Tuning an antibody against a choice-of-anchor D domain protein

Target, from a choice-of-anchor D domain-containing protein of Caldicellulosiruptor morganii: MKSFRHNQHKQKNVNFGTVSIGNTYKKTITISNSGSANLKISAATIGGTDTDEFSFEANKVINKILKPKEKISFNVILKPKTRGTKSAYITITSNDINKKSKITLSAKVK

Starting antibody Fv, heavy and light chains: VH: DVKLVESGGGLVKLGGSLKLSCAASGFIYVYPYMSWVRQTPEKRLELVAVIDIALDETYYPDTVKGRFTISRDNAQNTLYLQMSSLKSEDTALYYCARIPPGGGKKGNYWGQGTTLTVSS VL: DVVMTQTPLSLPVSLGDQASISCRSSQSLLHSGRNTYVHWYLQKPGQSPKLLIYKVSLRVSGVPDRFSGSGSGTDFTLKISRVEAEDLGVYFCSQALEYPETFGGGTKLEIK

A model of the two together, with the target as the first chain:
Amino acid sequence: MKSFRHNQHKQKNVNFGTVSIGNTYKKTITISNSGSANLKISAATIGGTDTDEFSFEANKVINKILKPKEKISFNVILKPKTRGTKSAYITITSNDINKKSKITLSAKVK
Amino acid sequence: DVKLVESGGGLVKLGGSLKLSCAASGFIYVYPYMSWVRQTPEKRLELVAVIDIALDETYYPDTVKGRFTISRDNAQNTLYLQMSSLKSEDTALYYCARIPPGGGKKGNYWGQGTTLTVSS
Amino acid sequence: DVVMTQTPLSLPVSLGDQASISCRSSQSLLHSGRNTYVHWYLQKPGQSPKLLIYKVSLRVSGVPDRFSGSGSGTDFTLKISRVEAEDLGVYFCSQALEYPETFGGGTKLEIK
Repeated sequence: MKSFRHNQHKQKNVNFGTVSIGNTYKKTITISNSGSANLKISAATIGGTDTDEFSFEANKVINKILKPKEKISFNVILKPKTRGTKSAYITITSNDINKKSKITLSAKVK
Repeated sequence: DVKLVESGGGLVKLGGSLKLSCAASGFIYVYPYMSWVRQTPEKRLELVAVIDIALDETYYPDTVKGRFTISRDNAQNTLYLQMSSLKSEDTALYYCARIPPGGGKKGNYWGQGTTLTVSS
Repeated sequence: DVVMTQTPLSLPVSLGDQASISCRSSQSLLHSGRNTYVHWYLQKPGQSPKLLIYKVSLRVSGVPDRFSGSGSGTDFTLKISRVEAEDLGVYFCSQALEYPETFGGGTKLEIK
């Protein structure tokens, strides 16, 4: 019998919607192991054009090991600085079959 | 803080090859962006390579596409620029840099540069 | 590629003067609903470039408020309200809306 690891997070896109300068916004991402073997998260990064306005709780994600059916959650934080459309990406690297998974971040700042 | 130190520059003949290195310290994998930017003797700045190791993507302007290759060794925290088919216009001071396209309140980081001279 | 054209190439000043540097792009850098990714750098003698202003008008931490950026479309300006000795060097604009990021030719701010 082959053991499988599967990184599942419920949001491939985190859209903060329309937001305002001067506030801080937060959304929670949950990663779950739906497979039959341990899931190890070896890296978590943020890239893209607007990385100065987004951040995330990397310490809650990097190097975590999830047993089957275990979950972890972490926050993505938006602190808008300028008006306009914002985009960035969080990439999760793990021992899953799909070694890298991407979470798109977006907002419109007015 | 992040510190970037370039090495491997030198004198190379037309058509030759050279590999530049950039040692990064203080760097963490939360920010996967790294770049090479060159400054010509006329002081013009030109981005010549970008790597985003999280997406396994690289980008090159047409002036160097097919001749230059950016790569990274995460275990040694080292960035490389492999250059081939060198032309006289490739003579420049080469900076290793971390330059998010959208900028940022903390700025960006540049090394001190390493010089490539292409002789005829 | 987007060409960024700076004027003037050399800007002689006295300390305390107002200084203004222009940057013009070869195509509009307006994009519906997106920021304008125009940046300003200062390169002091013997140093690498340092980011001063990003997204047209935002100052990097530690940059004094005598530096201001403005503009849209094709025309962008960096102003220094009262030039100090530490402000001397070569200023570059850049755009990062269209790949690849491209830089202006530079403006040398120097003492008369």

The site spans the target's strand residues A44 to G47, the loop from G48 to E53, and the stretch from K81 to T91, with K100 and a few others alongside. Numbering is sequential along each chain. Every structure and change in binding here is computed, not measured. The starting design has no reliably modelled pose.

Problem: If heavy A54Y/light N35Y were the only difference from the start, would predicted binding stay the same?

Solution: No, it would decrease. Both mutations add an aromatic ring, in CDR-H2 and CDR-L1 respectively. Neither design docks convincingly, so contacts cannot explain the drop.

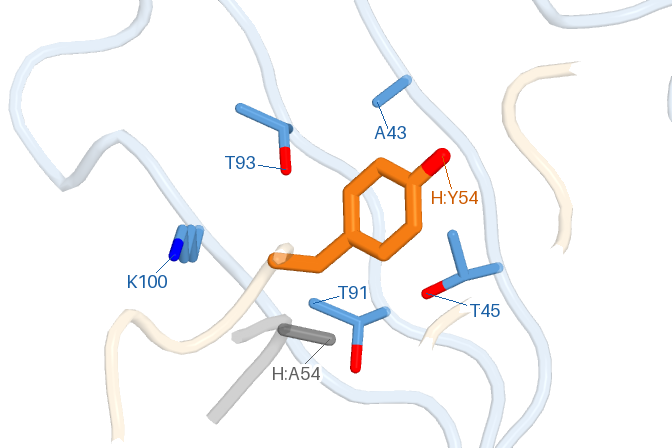
Heavy A54Y near target T45, T91 and K100, with the old side chain gray, the new one orange and target residues blue. Here and below, any dashes link polar atoms that lie close in one sampled model; the description keeps to bonds found in a majority of the models.

Problem: Does heavy Y29S/light L58K improve or worsen predicted binding?

Solution: It worsens it. CDR-H1 loses a ring and CDR-L2 trades a hydrophobic side chain for a positive one. The pose remains uncertain, as does the cause.

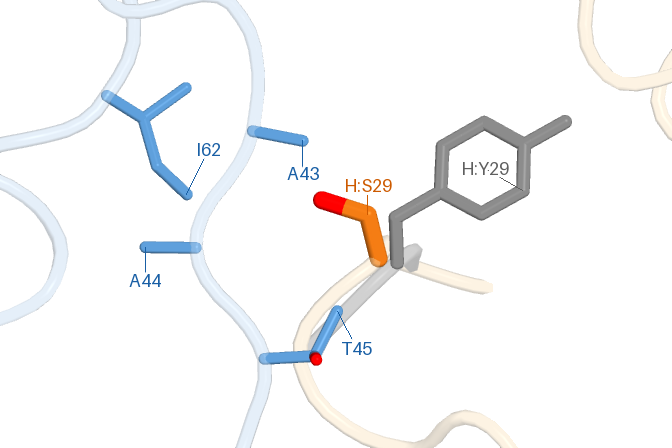
Heavy Y29S with target A43, A44, T45 and I62.

Problem: Could heavy Y31H/D56N cost the binder some of its grip?

Solution: No, the modelled grip stays about as before. A smaller ring in CDR-H1 and the removal of a charge in CDR-H2 still leave no dependable pose, so we keep the starting design.

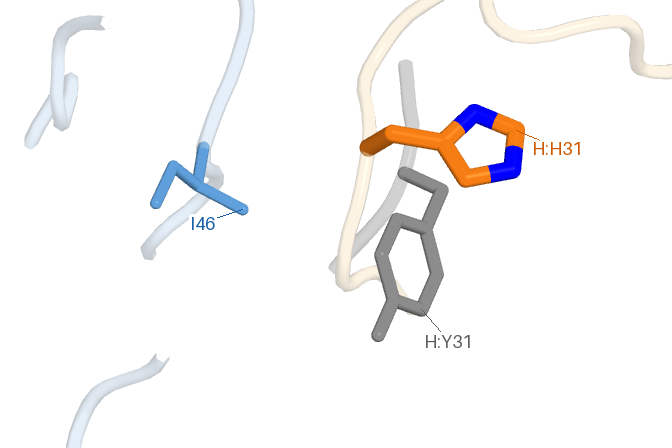
Heavy Y31H beside target I46.

Problem: After heavy V30I/light L58E, does the antibody bind more or less avidly?

Solution: Less avidly, the prediction suggests. CDR-H1 gains a carbon and CDR-L2 an acid, with no pose to interpret. Both charges have now fared worse at light 58, though each came with another mutation.

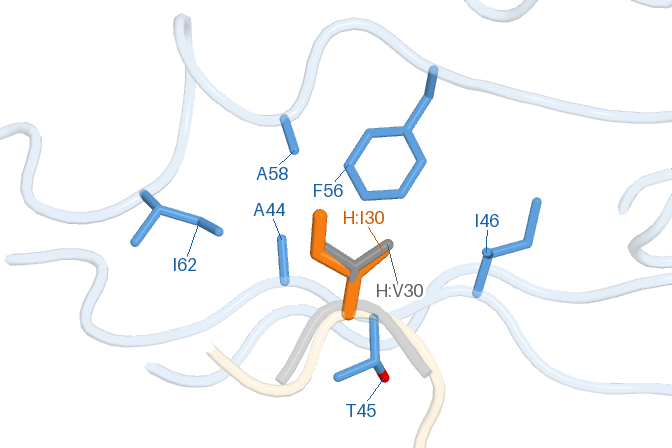
Heavy V30I among target residues including I46, F56 and I62.

Problem: Is heavy D56T/light Y37H expected to bind less or more avidly than the best design so far?

Solution: Less avidly. It removes an acid from CDR-H2 and shrinks a CDR-L1 ring. Docking is still unresolved, and the start remains our reference.

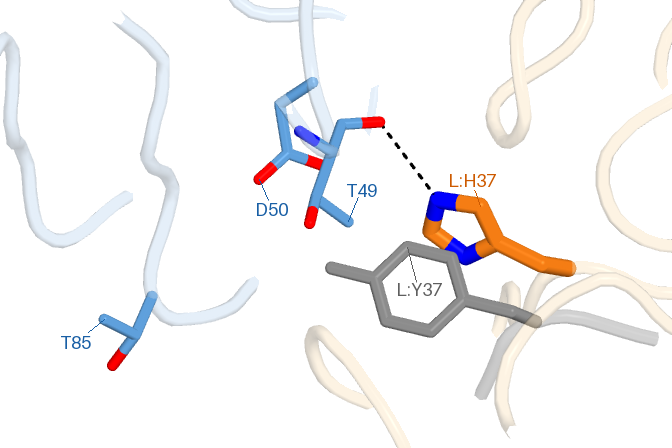
Light Y37H with target T49, D50 and T85.

Problem: Suppose the best design so far acquires heavy K105E. Which way would predicted binding move?

Solution: Upward, most likely. A credible pose emerges, in which the new CDR-H3 glutamate forms a salt bridge with target K81. The charge reversal plausibly turns repulsion between two lysines into attraction. We carry K105E forward.

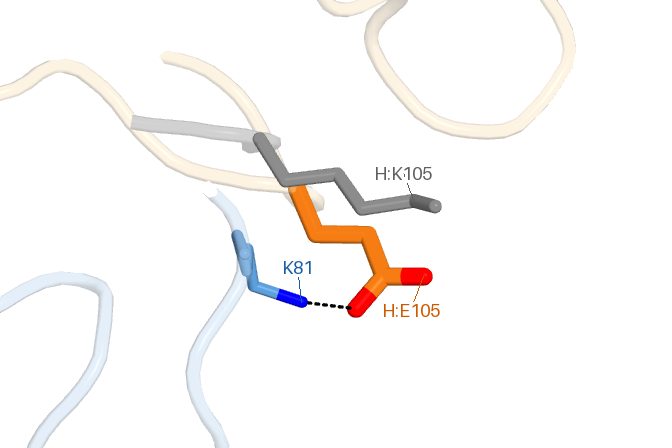
Heavy K105E beside target K81.

Problem: With heavy P32Y/L55D as the only further change, would predicted binding hold steady?

Solution: No, it would fall sharply. Heavy P32 in CDR-H1 rests on target T45, I46 and G47, while heavy L55 in CDR-H2 grazes target Y89, T91 and K100. The mutant has no trustworthy pose. The tyrosine may be too large, or the aspartate too polar, but the pair cannot separate these explanations.

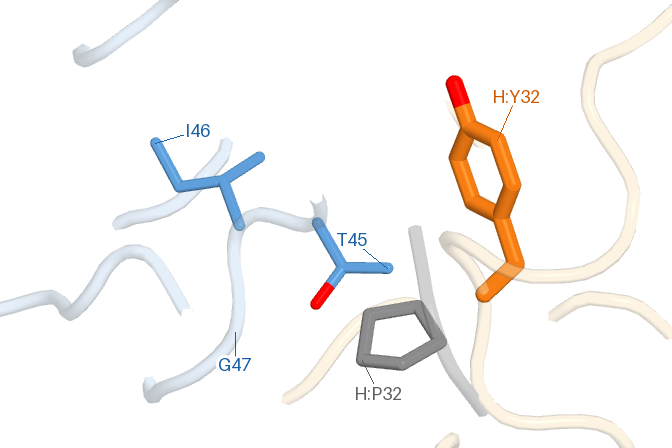
Heavy P32Y, laid onto the earlier design's pose, with target T45, I46 and G47.

Problem: Can you tell whether light A96V/Y99L helps or hurts in the model?

Solution: It helps greatly. Neither CDR-L3 position holds a steady target contact, before or after. Elsewhere, heavy Y31 settles against target I46, light N35 hydrogen-bonds to the backbone of target R83, and light Y37 to target T49. Heavy D56 loses its salt bridge to target K100, and the light G33 backbone its hydrogen bond to target T85.

The effect looks indirect, perhaps through repacking that repositions neighboring loops. Both mutations stay, and neither can claim the credit alone.

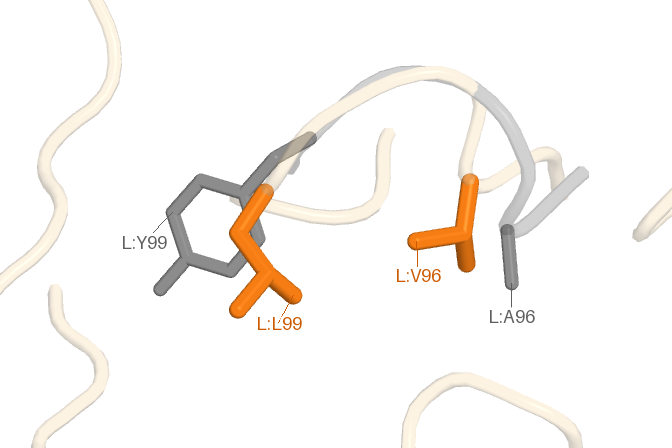
Light A96V/Y99L, with no target residue close enough to draw.

Problem: Might heavy A54S loosen the predicted grip?

Solution: No, it stays much the same. Like alanine, serine touches target T91 and keeps a backbone hydrogen bond to target K100. Contact with target T45 goes, while heavy I53 and D56 gain a backbone hydrogen bond and a salt bridge, respectively, to that same lysine. A small hydroxyl seems tolerable, but we keep alanine.

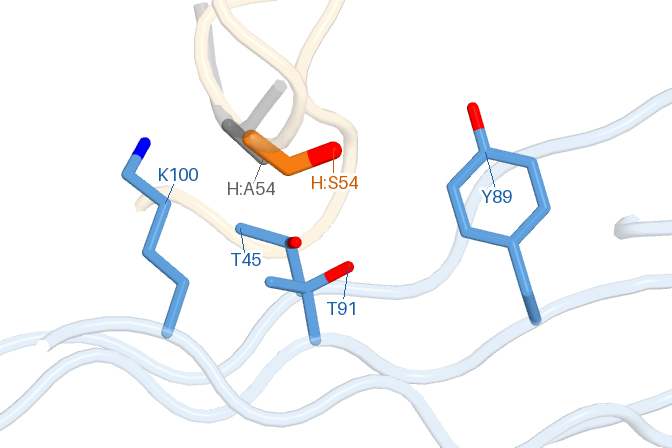
Heavy A54S with target T45, Y89, T91 and K100.

Problem: After heavy P32W, is modelled binding stronger or weaker?

Solution: Much weaker, it seems. Proline lies against target T45 and G47, whereas tryptophan only brushes target I46. Heavy Y33 loses its packing on target G47 and its hydrogen bond to target Y89, and heavy A54 leaves target T45. New polar contacts to target T49, T85 and K100 do not compensate. A large ring probably spoils the close fit against this strand, which would also agree with the P32Y mutant.

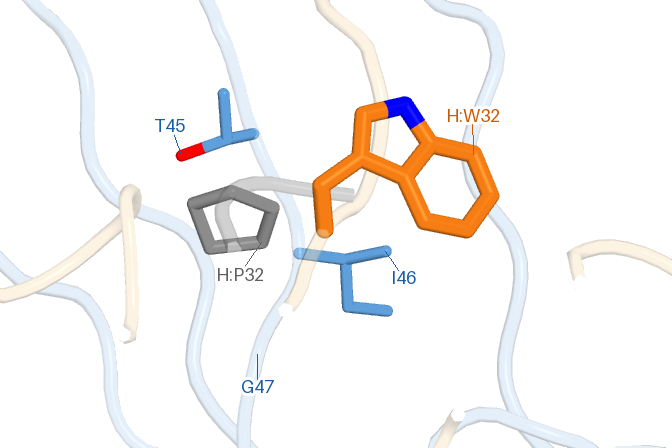
Heavy P32W with target T45, I46 and G47.

Problem: Would you expect heavy M34L/N108H to bind less or more avidly than the best design so far?

Solution: More avidly, by prediction. These CDR-H1 and CDR-H3 positions have no persistent target contact in either design. The heavy I53 backbone gains a hydrogen bond to target K100, and heavy D56 regains its salt bridge there. Heavy A54 leaves target T45, and heavy E105 loses its bridge to target K81.

A54S made the same gains at target K100 without benefit, so contacts do not fully explain this result. Both mutations are carried forward.

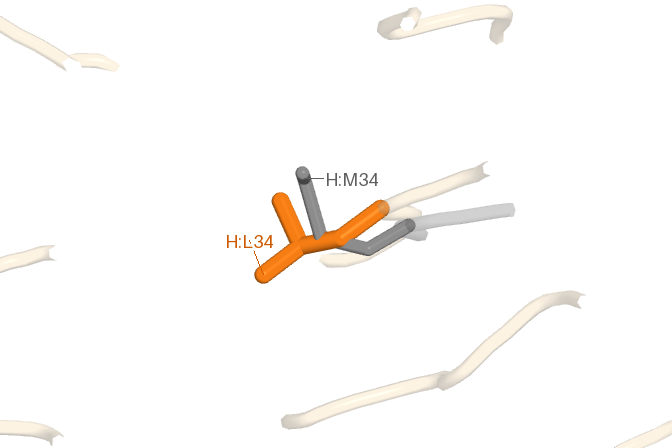
Heavy M34L, with no target residue close enough to draw.

Problem: If the best design so far takes on heavy A54D/light K55T, where does predicted binding go?

Solution: Steeply downward, most likely. Heavy A54 sits against target T91, its backbone bonded to target K100. Light K55 in CDR-L2 forms salt bridges with target D52 and E53, despite the like charge of target K86 nearby. The mutant no longer docks reliably. Removing the lysine's bridges could be responsible, as could forcing an acid into alanine's place.

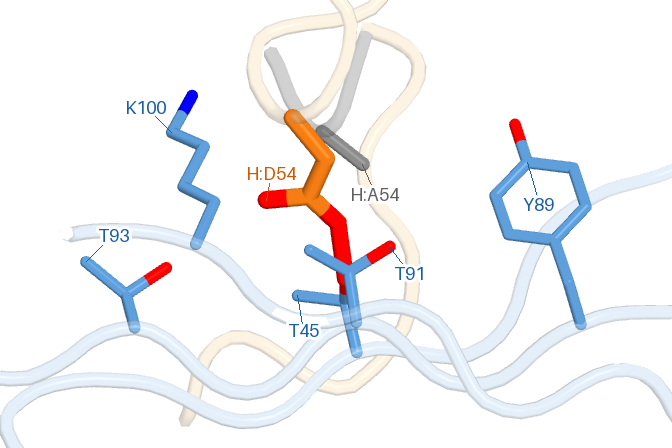
Heavy A54D with target residues including T45, T91 and K100.

Problem: If heavy V30I/A54L were the only difference, would modelled binding be unchanged?

Solution: No, it would drop substantially. Heavy V30 makes a backbone-to-backbone hydrogen bond with target I46 and leans on target F56, while heavy A54 meets target T91 and K100. With both enlarged, the pose becomes uncertain. Crowding is a reasonable guess, although neither mutation is tested alone.

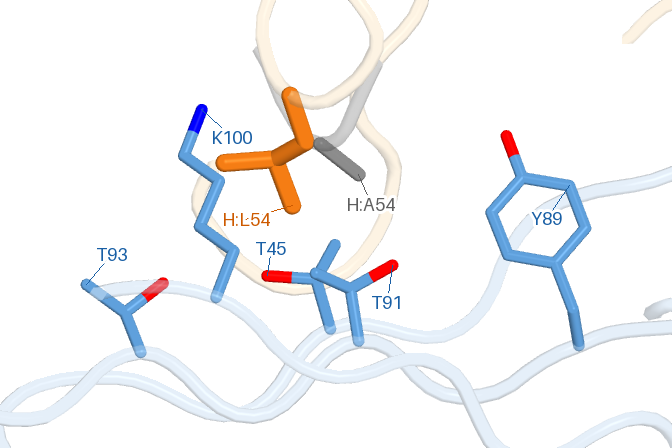
Heavy A54L with target residues including Y89, T91 and K100.

Problem: Does heavy P101Y improve or worsen computed binding?

Solution: It worsens it considerably. The CDR-H3 proline just skims target G48, and tyrosine packs against both target G48 and T49. Light K55 gains a salt bridge to target D50, but light Y37 loses its hydrogen bond to target T49. The ring may displace that bond, or the loop may need proline's rigidity. Extra contact does not guarantee a better fit.

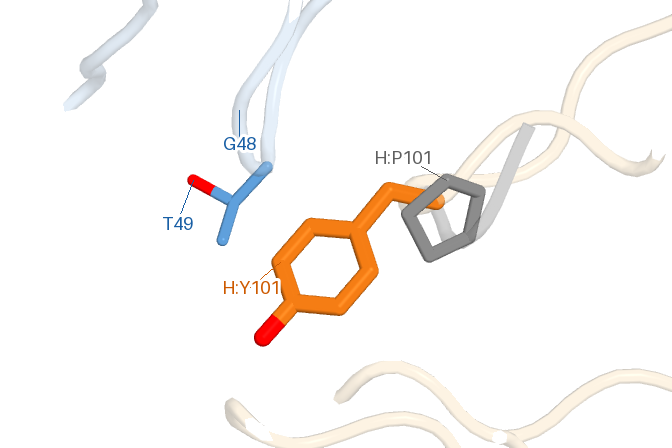
Heavy P101Y with target G48 and T49.

Problem: Could light R34H/Y54K weaken the binder's hold?

Solution: Yes, the predicted hold loosens. Light R34 in CDR-L1 hydrogen-bonds to target T49 and S87, while the shorter histidine only packs on target T85. Light framework Y54 lies against target D52 and hydrogen-bonds to target K81. Its replacement forms a salt bridge with target D52 but brings a like charge near target K81.

Light Y37 and K55 pick up contacts with target D50, heavy V30 loses target F56, and heavy R72 is no longer close to target K100. The lost hydrogen bonds and new repulsion may outweigh the gains.

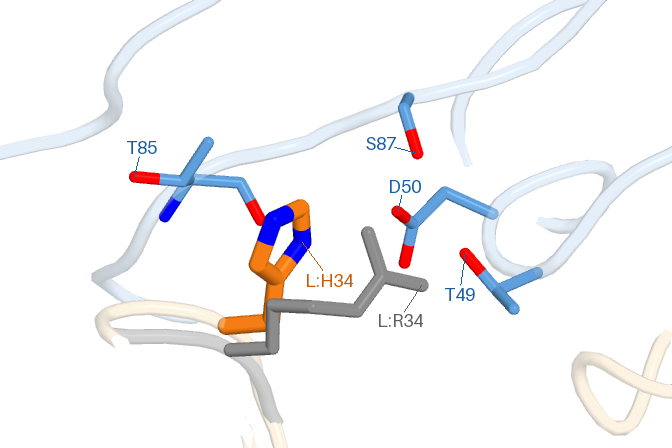
Light R34H with target T49, D50, T85 and S87.

The best design overall carries heavy M34L/K105E/N108H and light A96V/Y99L. It has a confidently modelled interface and is predicted to bind far better than the start.

Its sequence: VH: DVKLVESGGGLVKLGGSLKLSCAASGFIYVYPYLSWVRQTPEKRLELVAVIDIALDETYYPDTVKGRFTISRDNAQNTLYLQMSSLKSEDTALYYCARIPPGGGEKGHYWGQGTTLTVSS VL: DVVMTQTPLSLPVSLGDQASISCRSSQSLLHSGRNTYVHWYLQKPGQSPKLLIYKVSLRVSGVPDRFSGSGSGTDFTLKISRVEAEDLGVYFCSQVLELPETFGGGTKLEIK

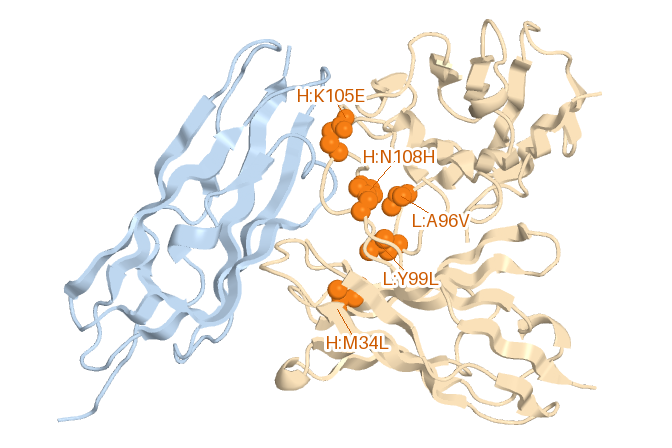
The final complex, with the target pale blue, the binder pale orange and side chains that differ from the start as orange spheres.

What does this target want? Along its T45 to G48 stretch, the predictions favor a close fit from heavy V30, Y31, P32 and Y33. Target Y89 takes hydrogen bonds from heavy Y33 and D52 and packing from heavy L55. Heavy 54 appears to suit a small residue, alanine or serine, against target T91, with heavy D56 supplying an acid for target K100.

The light chain supplies mostly polar partners: R34 and Y37 for target T49, G33 and N35 for the target's T82 to K86 stretch, Y54 for target K81, and a positive K55 for target D52 and E53. Away from steady contact, the predictions favor glutamate over lysine at heavy 105 and the retained pairs at heavy 34/108 and light 96/99.

They argue against large rings in place of heavy P32 or P101 and, less conclusively, against bulk or charge at heavy 54 and against trading away the light chain's hydrogen bonds and salt bridges.